# Designing a nanobody against a phage ECF sigma factor

Target, an ECF sigma factor from unclassified Caudoviricetes (possibly one domain of it): MDRGLIKYFWDCGDSQIIEFAMIRARLNRREKEAVSLLLDECYTQEKAAEVMDISVRNVQKIWYSAADKLLSIPWVVAYAKELKNK

Starting nanobody, numbered sequentially along the chain: QVQLQESGGGLVQAGGSLRLSCAASGNIPIGDIMGWYRQAPGKERELVAGIDDEGAALYADSVKGRFTISRDNAKNTVYLQMNSLKPEDTAVYYCAVGPGYEFFYPDRVSYWGQGTQVTVSS

Computed backbone of the complex, before any changes:
């Protein structure tokens, strides 16, 4: 699944939908922090790594885990595709 | 064809508790979200809480810490335990069912209950 779909989903602008998706995906503390820095604050991975005091490679691993967890939810994928095709 | 039957509404004093129930007749698709909306006079219908078949639950900020949603999949029933009730909680409470993200858009909700009145007196 294209991890880029998460961007479309996140840009839906509905914080309730996004919060529910994170709860359903069972994102851990680091994953929630990474998605917030990368998607809400729009930091580069380098800036997020500085904030989180970890390597850029670890930020990327955490991001991949979070994105894959979210995209494992069928309705998240369906909504992301709907938003992409608008 | 799913019909939703709410129960448990009524009149209660501020600080009190109520427990709402919503029983579904018919088959609820796996993965659908069940939950509660409410509508006070002169206001739009607003989300209160939702829960999926795996127990993931979301609450409106105004009810967090006071309300608890739960779901009995064997009975196709969702419950809303409402504690520390305030006059501001006075509304008609509607049970709702919808597939995934559509649950969060009232115009896209699949099924609505008929509503149960909750009145919280000061």
């Amino acid at each position: 699944m294209d991890r880029g779909l998460i961007k479309y989903f996140w840009d839906c602008g509905d914080s309730q939908i996004i919060e529910f998706a994170m709860i359903r995906a069972r994102l851990n503390r680091r994953e929630k922090e990474a998605v917030s820095l990368l998607l809400d604050e729009c930091y580069t991975q380098e800036k997020a790594a500085e904030v989180m005091d970890i390597s850029v490679r670890n930020v990327q691993k955490i991001w991949y885990s979070a994105a894959d967890k979210l995209l494992s939810i069928p309705w998240v994928v369906a909504y992301a595709k709907e938003l992409k095709n608008k | 064809q799913v019909q939703l039957q709410e129960s448990g509404g009524g009149l209660v004093q501020a600080g009190g508790s109520l427990r709402l129930s919503c029983a579904a007749s018919g088959n609820i698709p796996i993965g659908d979200i069940m939950g509660w909306y409410r509508q006070a006079p002169g206001k739009e219908r607003e989300l209160v809480a939702g829960i999926d078949d795996e127990g993931a639950a979301l609450y409106a900020d105004s009810v967090k810490g006071r309300f608890t949603i739960s779901r009995d999949n064997a009975k196709n029933t969702v419950y809303l335990q409402m504690n520390s009730l305030k006059p501001e909680d006075t509304a008609v409470y509607y049970c709702a069912v919808g597939p995934g993200y559509e649950f969060f858009y009232p115009d896209r909700v699949s099924y609505w209950g008929q509503g149960t009145q909750v009145t919280v007196s000061s």

All structures here are computed, so read every effect on binding as a prediction rather than a measurement.

1. The binder with Gly50→Asp should bind the target far less avidly than the template, meaning the best design so far, here the starting nanobody. Gly50, in CDR2, just grazes the target's Phe20, and with aspartate the model finds no convincing arrangement of the complex. A likely reason is that a charged side chain is crowded against a hydrophobic ring, where glycine leaves room. The template stays.

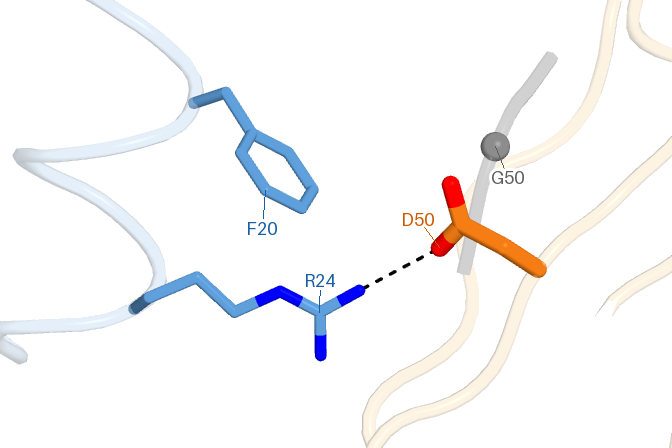
Gly50→Asp near the target's Phe20 and Arg24, with the old side chain gray, the new one orange and target residues blue. These views use one predicted model apiece and draw its polar contacts as dashes; the description keeps to bonds found in a majority of the models.

2. Asp52→Ser is worth a look, because it is predicted to impair binding. In CDR2, Asp52 rests against the target's Phe20 and forms a salt bridge with its Arg24. Serine, shorter and uncharged, only brushes these two, and the binder's Ala56 also loses its packing on Phe20. The aspartate seems both to supply a charge partner and to help seat the loop, and it remains in the template.

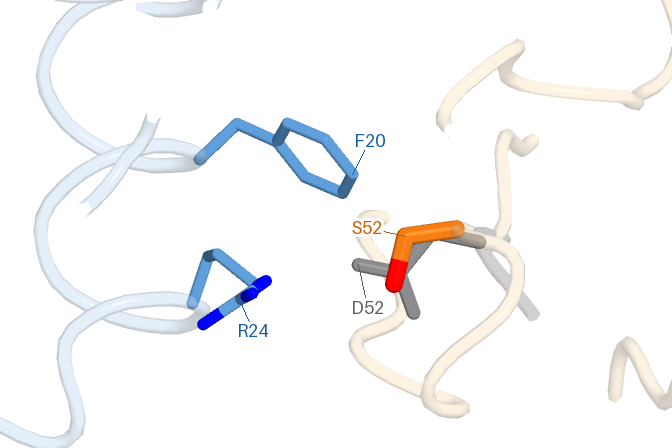
Asp52→Ser beside the target's Phe20 and Arg24.

3. Glu102→Arg on the target: a probable wash. Neither side chain at this CDR3 position makes a lasting contact with the target. That presumably explains why even a full reversal of charge matters so little. The template keeps Glu102.

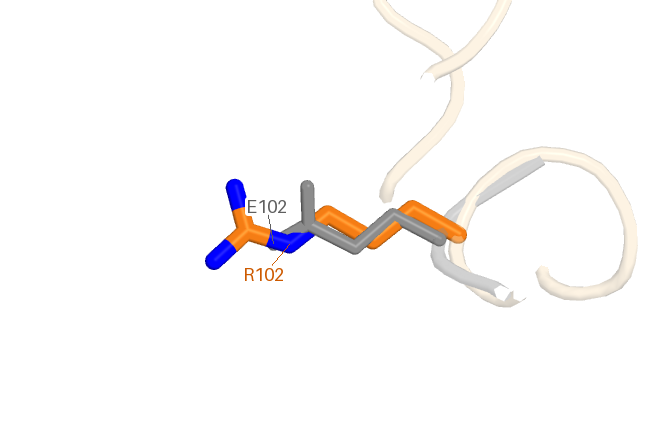
Glu102→Arg, with no target residue close enough to be drawn.

4. Against the template, Glu54→Phe is predicted to give a better binder. This CDR2 position trades a salt bridge with the target's Arg24 for packing against the same residue, and the binder's Ala56 gains contact with the target's Ile23. Arginine offers more than a charge: its hydrocarbon stem and flat guanidinium group both suit an aromatic ring. With the binder's Asp52 already pairing with Arg24, a ring may be more useful than a second acid. This variant becomes the template.

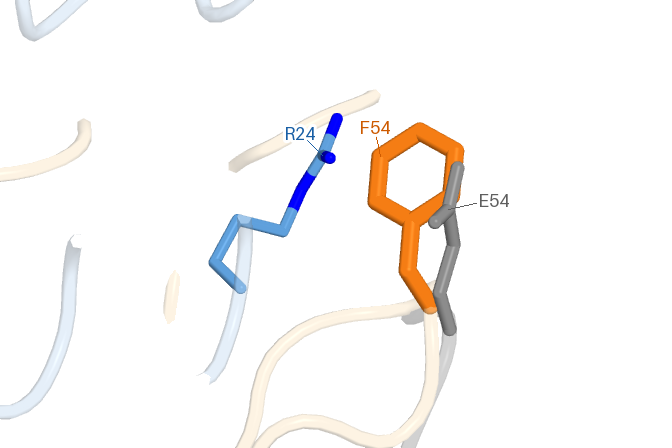
Glu54→Phe next to the target's Arg24.

5. The binder with Gly31→Ile should bind much less avidly than the template. Gly31, in CDR1, lightly touches the target's Trp75, whereas isoleucine finds no steady partner, and the binder's Tyr101 stops packing on the target's Glu82. A side chain branched so near the backbone may disturb the loop, though these small contact changes do not fully explain so large a loss. The mutation is dropped.

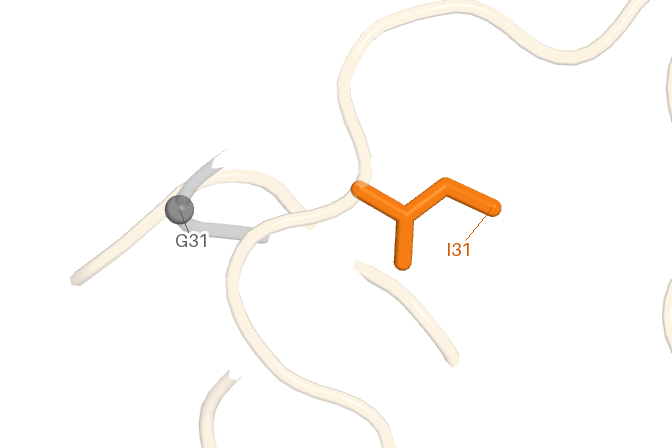
Gly31→Ile, with the old binder laid onto the new pose and no target residue near enough to be drawn.

6. Ile33→Pro + Phe54→Ile + Tyr101→Leu + Arg108→Asn deserves attention, because it is predicted to impair binding severely. No reliable complex emerges. In the template, Ile33 of CDR1 packs on the target's Phe20, and Phe54 on its Arg24. In CDR3, Tyr101 lies against the target's Ile17, Trp75, Tyr79 and Glu82, hydrogen bonding to the last, while Arg108 forms a salt bridge with that same glutamate. The variant removes two rings and a charge and adds a backbone constraint all at once, so no single mutation can be blamed. None is kept.

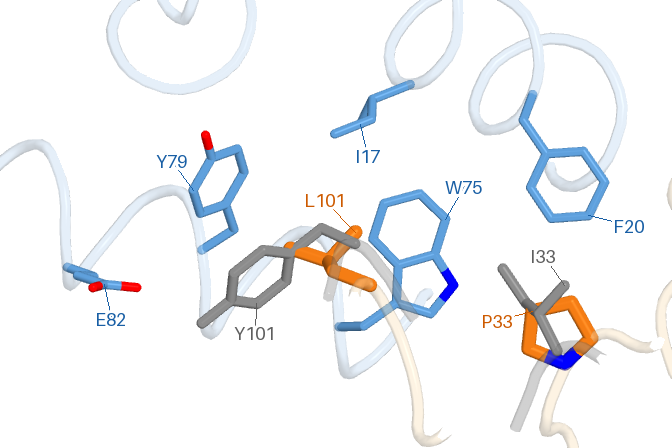
Tyr101→Leu and Ile33→Pro, with the target's Ile17, Phe20, Trp75, Tyr79 and Glu82.

7. Phe104→Tyr on the target: probable impairment, and a large one. Phe104, in CDR3, nestles against Gln16, Ile17 and Phe20 on a target helix, and with tyrosine the binder has no dependable pose. The only chemical difference is a hydroxyl. This suggests a snug, largely nonpolar site with little space or hydrogen bonding to offer that group. Phe104 stays.

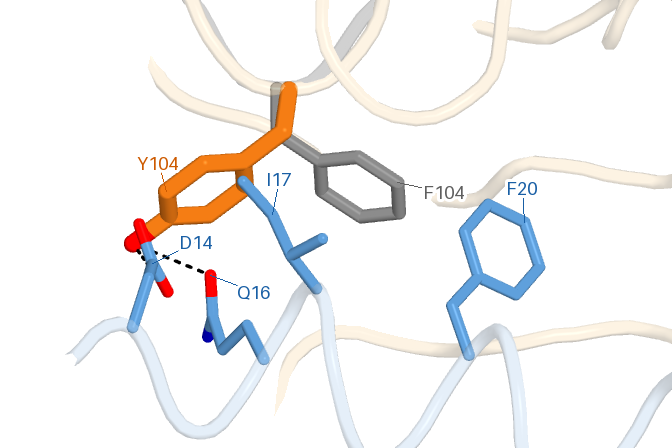
Phe104→Tyr among the target's Asp14, Gln16, Ile17 and Phe20.

8. Against the template, Phe54→Asn + Leu58→Val + Tyr101→Phe + Tyr105→Arg is predicted to give a poorer binder. In CDR2, Asn54 merely skims the target's Arg24 and Arg26, and Val58 retains only Phe20 of the target trio Gln16, Glu19 and Phe20 that leucine covers. In CDR3, Phe101 still packs on the target's Trp75, Tyr79 and Glu82, but loses Ile17 and the hydrogen bond to Glu82. Arg105 preserves a hydrogen bond to the target's Tyr79 while giving up the packing on Ile17 and Tyr79. Thinner packing overall is a plausible cause, but the four effects cannot be separated. The template is unchanged.

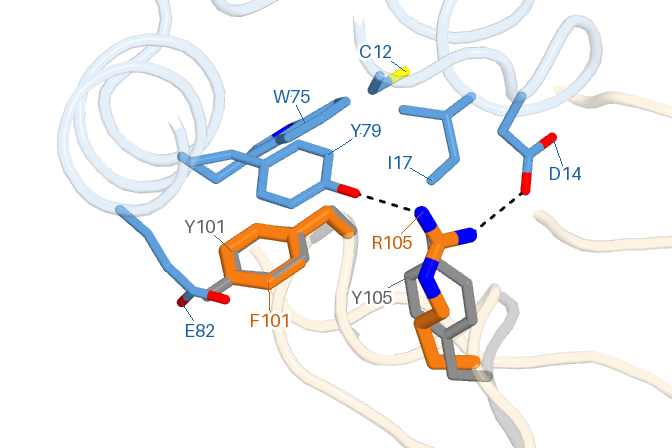
Tyr101→Phe and Tyr105→Arg near the target's Asp14, Ile17, Trp75, Tyr79 and Glu82.

9. The binder with Tyr101→Phe alone should bind more avidly than the template. The ring keeps all its packing on the target's Ile17, Trp75, Tyr79 and Glu82, and only the hydrogen bond to Glu82 disappears. That bond may not repay the cost of stripping water from a hydroxyl in such hydrophobic surroundings. Notice that the same mutation is part of variant 8: a losing combination can conceal a useful change. Phe101 joins Phe54 in the template.

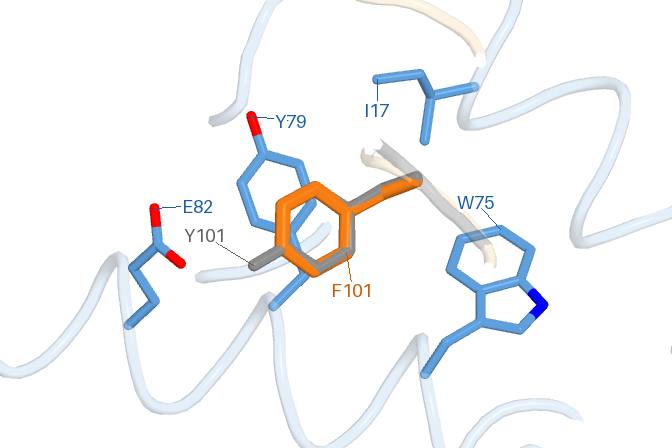
Tyr101→Phe against the target's Ile17, Trp75, Tyr79 and Glu82.

10. Arg108→Leu merits a look, because it is expected to weaken binding sharply. Arginine reaches from CDR3 to form a salt bridge with the target's Glu82, whereas leucine, shorter and neutral, makes no stable contact. Compare variant 4, where packing replaces the lost salt bridge. Here nothing replaces it, and the charge pair appears to be an important anchor. Arg108 is retained.

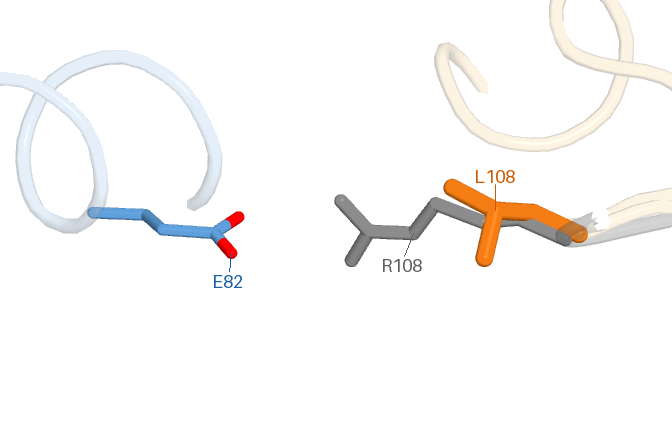
Arg108→Leu near the target's Glu82.

11. Gly31→Glu on the target: probably a wash. In the current template Gly31 has no steady partner, while glutamate forms a salt bridge with the target's Arg24 and packs on its Pro74 and Trp75. The added contacts bring no clear predicted gain, perhaps because immobilizing and dehydrating a flexible, charged side chain costs about as much as they return. The position evidently accepts a long side chain, so bulk alone does not explain variant 5. The template keeps glycine.

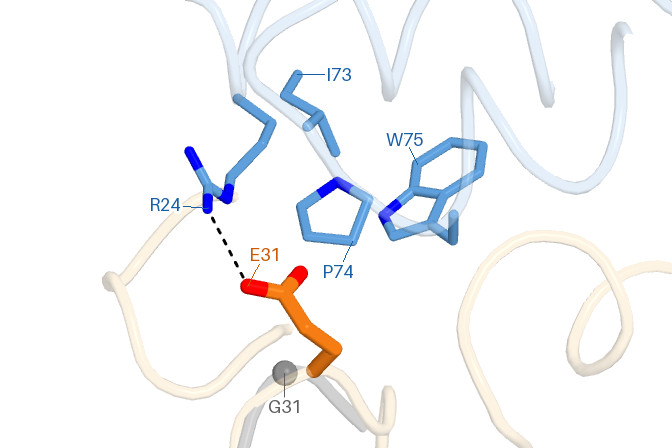
Gly31→Glu with the target's Arg24, Ile73, Pro74 and Trp75.

12. Against the template, Phe101→Leu is predicted to give a far poorer binder. Of the four target residues that the ring touches, leucine holds only Tyr79. The losses spread along CDR3: Phe104 leaves the target's Gln16, Tyr105 stops packing on its Tyr79, and Arg108 loses the salt bridge with its Glu82. Hydrophobicity alone seems insufficient, and a broad, flat ring probably positions the rest of the loop. Phe101 stays.

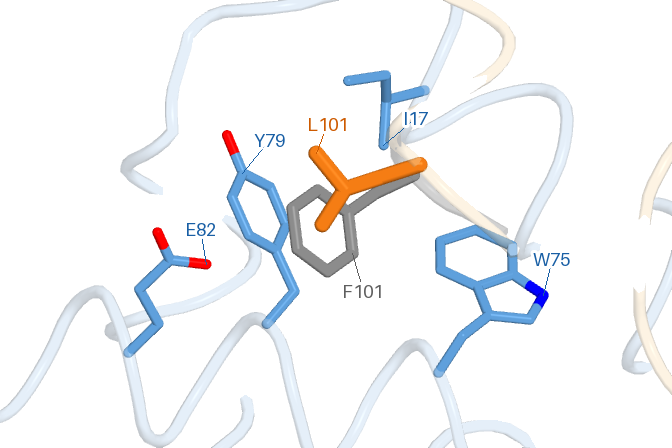
Phe101→Leu beside the target's Ile17, Trp75, Tyr79 and Glu82.

13. The binder with Phe104→Leu should bind far less avidly than the template. Phenylalanine packs on the target's Gln16, Ile17 and Phe20, but with leucine the model cannot place the binder with confidence. Taken with variant 7, this suggests a site that selects for shape, tolerating neither a smaller aliphatic group nor a ring with an added hydroxyl. The mutation is set aside.

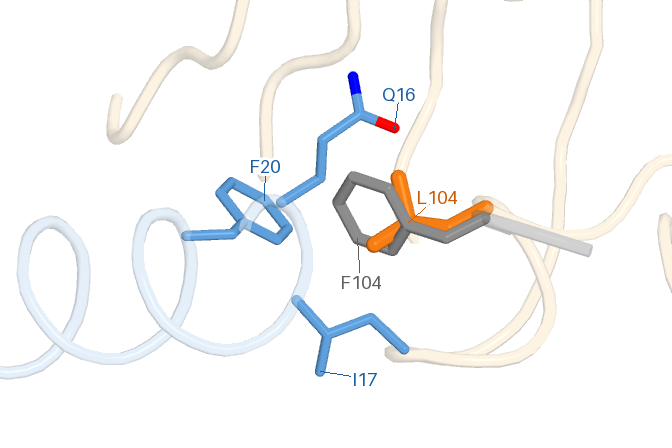
Phe104→Leu facing the target's Gln16, Ile17 and Phe20.

14. Leu58→Ile + Gly98→Ala + Phe101→Tyr + Glu102→Arg is worth examining, because it is predicted to impair binding. Ile58 packs on the target's Glu19 and Phe20 but misses Gln16, and Tyr101 restores the hydrogen bond to its Glu82. Positions 98 and 102, both in CDR3, have no persistent target contact before or after. Undoing the gain of variant 9 probably contributes, and the reduced packing at 58 may too, although this combination isolates neither. The template stands.

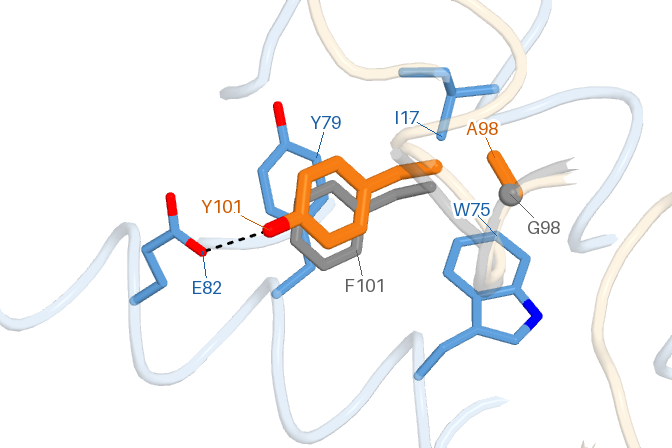
Phe101→Tyr and Gly98→Ala, with the target's Ile17, Trp75, Tyr79 and Glu82.

15. Ile30→Ser + Gly31→Glu + Gly98→Ala + Tyr105→Ile on the target: probable improvement. Glu31 forms a salt bridge with the target's Arg24 and packs on its Trp75. Ile105 keeps contact with the target's Ile17 but gives up the tyrosine's packing and hydrogen bond with Tyr79, and the binder's Phe101 no longer packs on the target's Glu82. Position 30, in CDR1, and position 98 have no steady target contact in either form, though they might influence loop shape. The contacts do not readily explain the gain, and Gly31→Glu alone is about neutral, so the credit belongs to the set. All four mutations enter the template.

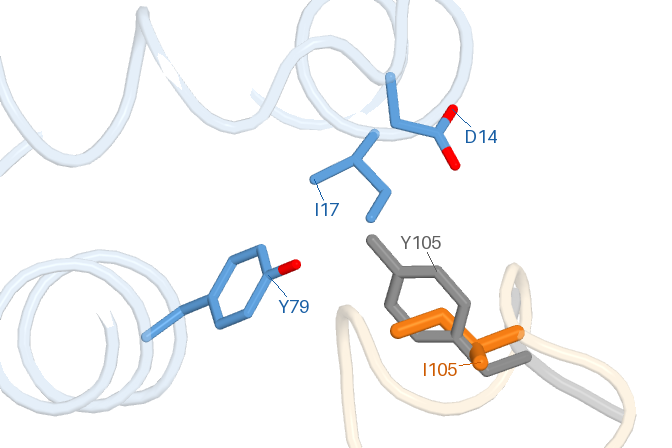
Tyr105→Ile near the target's Asp14, Ile17 and Tyr79.

16. Against this new template, Phe104→Tyr is predicted to give a much poorer binder. Unlike in variant 7, the complex has a definite pose, and tyrosine packs on the same target residues as phenylalanine: Gln16, Ile17 and Phe20. The contacts therefore do not account for the loss. A poorly accommodated hydroxyl remains a reasonable inference, now in two different backgrounds. Phe104 is kept.

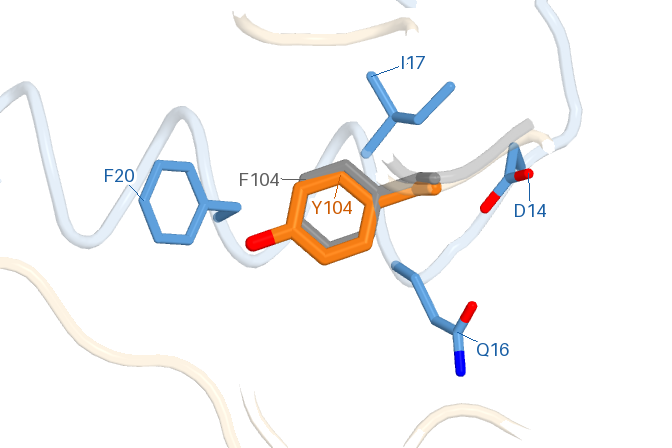
Phe104→Tyr in the updated template, with the target's Asp14, Gln16, Ile17 and Phe20.

17. The binder with Ala56→Tyr should bind less avidly than the template. Ala56, in CDR2, sits against the target's Phe20, Ile23 and Arg24. Tyrosine keeps all three and also reaches Arg26 in a target loop, yet the wider contact does not help. Perhaps the large ring strains a close fit that a methyl group already satisfies. The template keeps alanine.

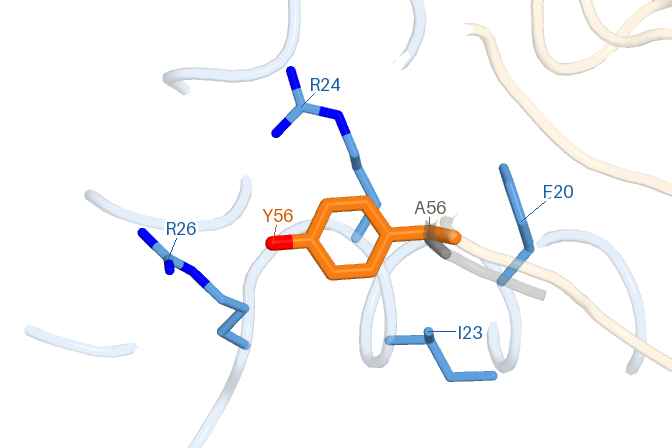
Ala56→Tyr against the target's Phe20, Ile23, Arg24 and Arg26.

The best design overall is variant 15, which carries Ile30→Ser + Gly31→Glu + Glu54→Phe + Gly98→Ala + Tyr101→Phe + Tyr105→Ile. It is predicted to bind far better than the starting nanobody, and its interface is modeled with confidence.

Final sequence: QVQLQESGGGLVQAGGSLRLSCAASGNIPSEDIMGWYRQAPGKERELVAGIDDFGAALYADSVKGRFTISRDNAKNTVYLQMNSLKPEDTAVYYCAVAPGFEFFIPDRVSYWGQGTQVTVSS

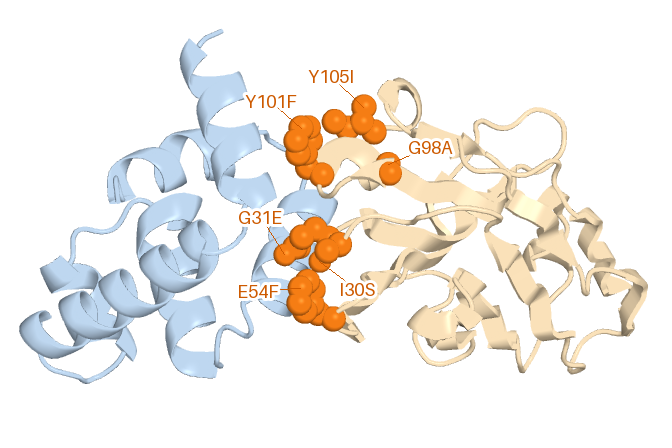
The whole final complex, with the target pale blue, the binder pale orange and the side chains that differ from the start as orange spheres.

For this target, the predictions favor a closely fitted hydrophobic core built on two CDR3 phenylalanines. The binder's Phe101 covers the target's Ile17, Trp75 and Tyr79, and its Phe104 covers Gln16, Ile17 and Phe20. Around them, the binder's Ile33, Leu58 and small Ala56 gather on the target's Phe20, while Ile105 meets Ile17 and the framework residue Leu47 meets Gln16.

Charged partners are favored at two places: the binder's Arg108 for the target's Glu82, and its Asp52 for the target's Arg24. That arginine also takes an aromatic neighbor at binder position 54 in preference to an acid. Glutamate at 31 gives it another partner, but is favored only as part of a combination, and position 102 tolerates either charge.

In the binder, the predictions argue against leucine or tyrosine at 101 and 104, loss of the charge at 52 or 108, aspartate at 50, isoleucine at 31 and a bulky ring at 56. They reward side chains that fit their sites, and an extra contact or hydrogen bond is no guarantee of a gain.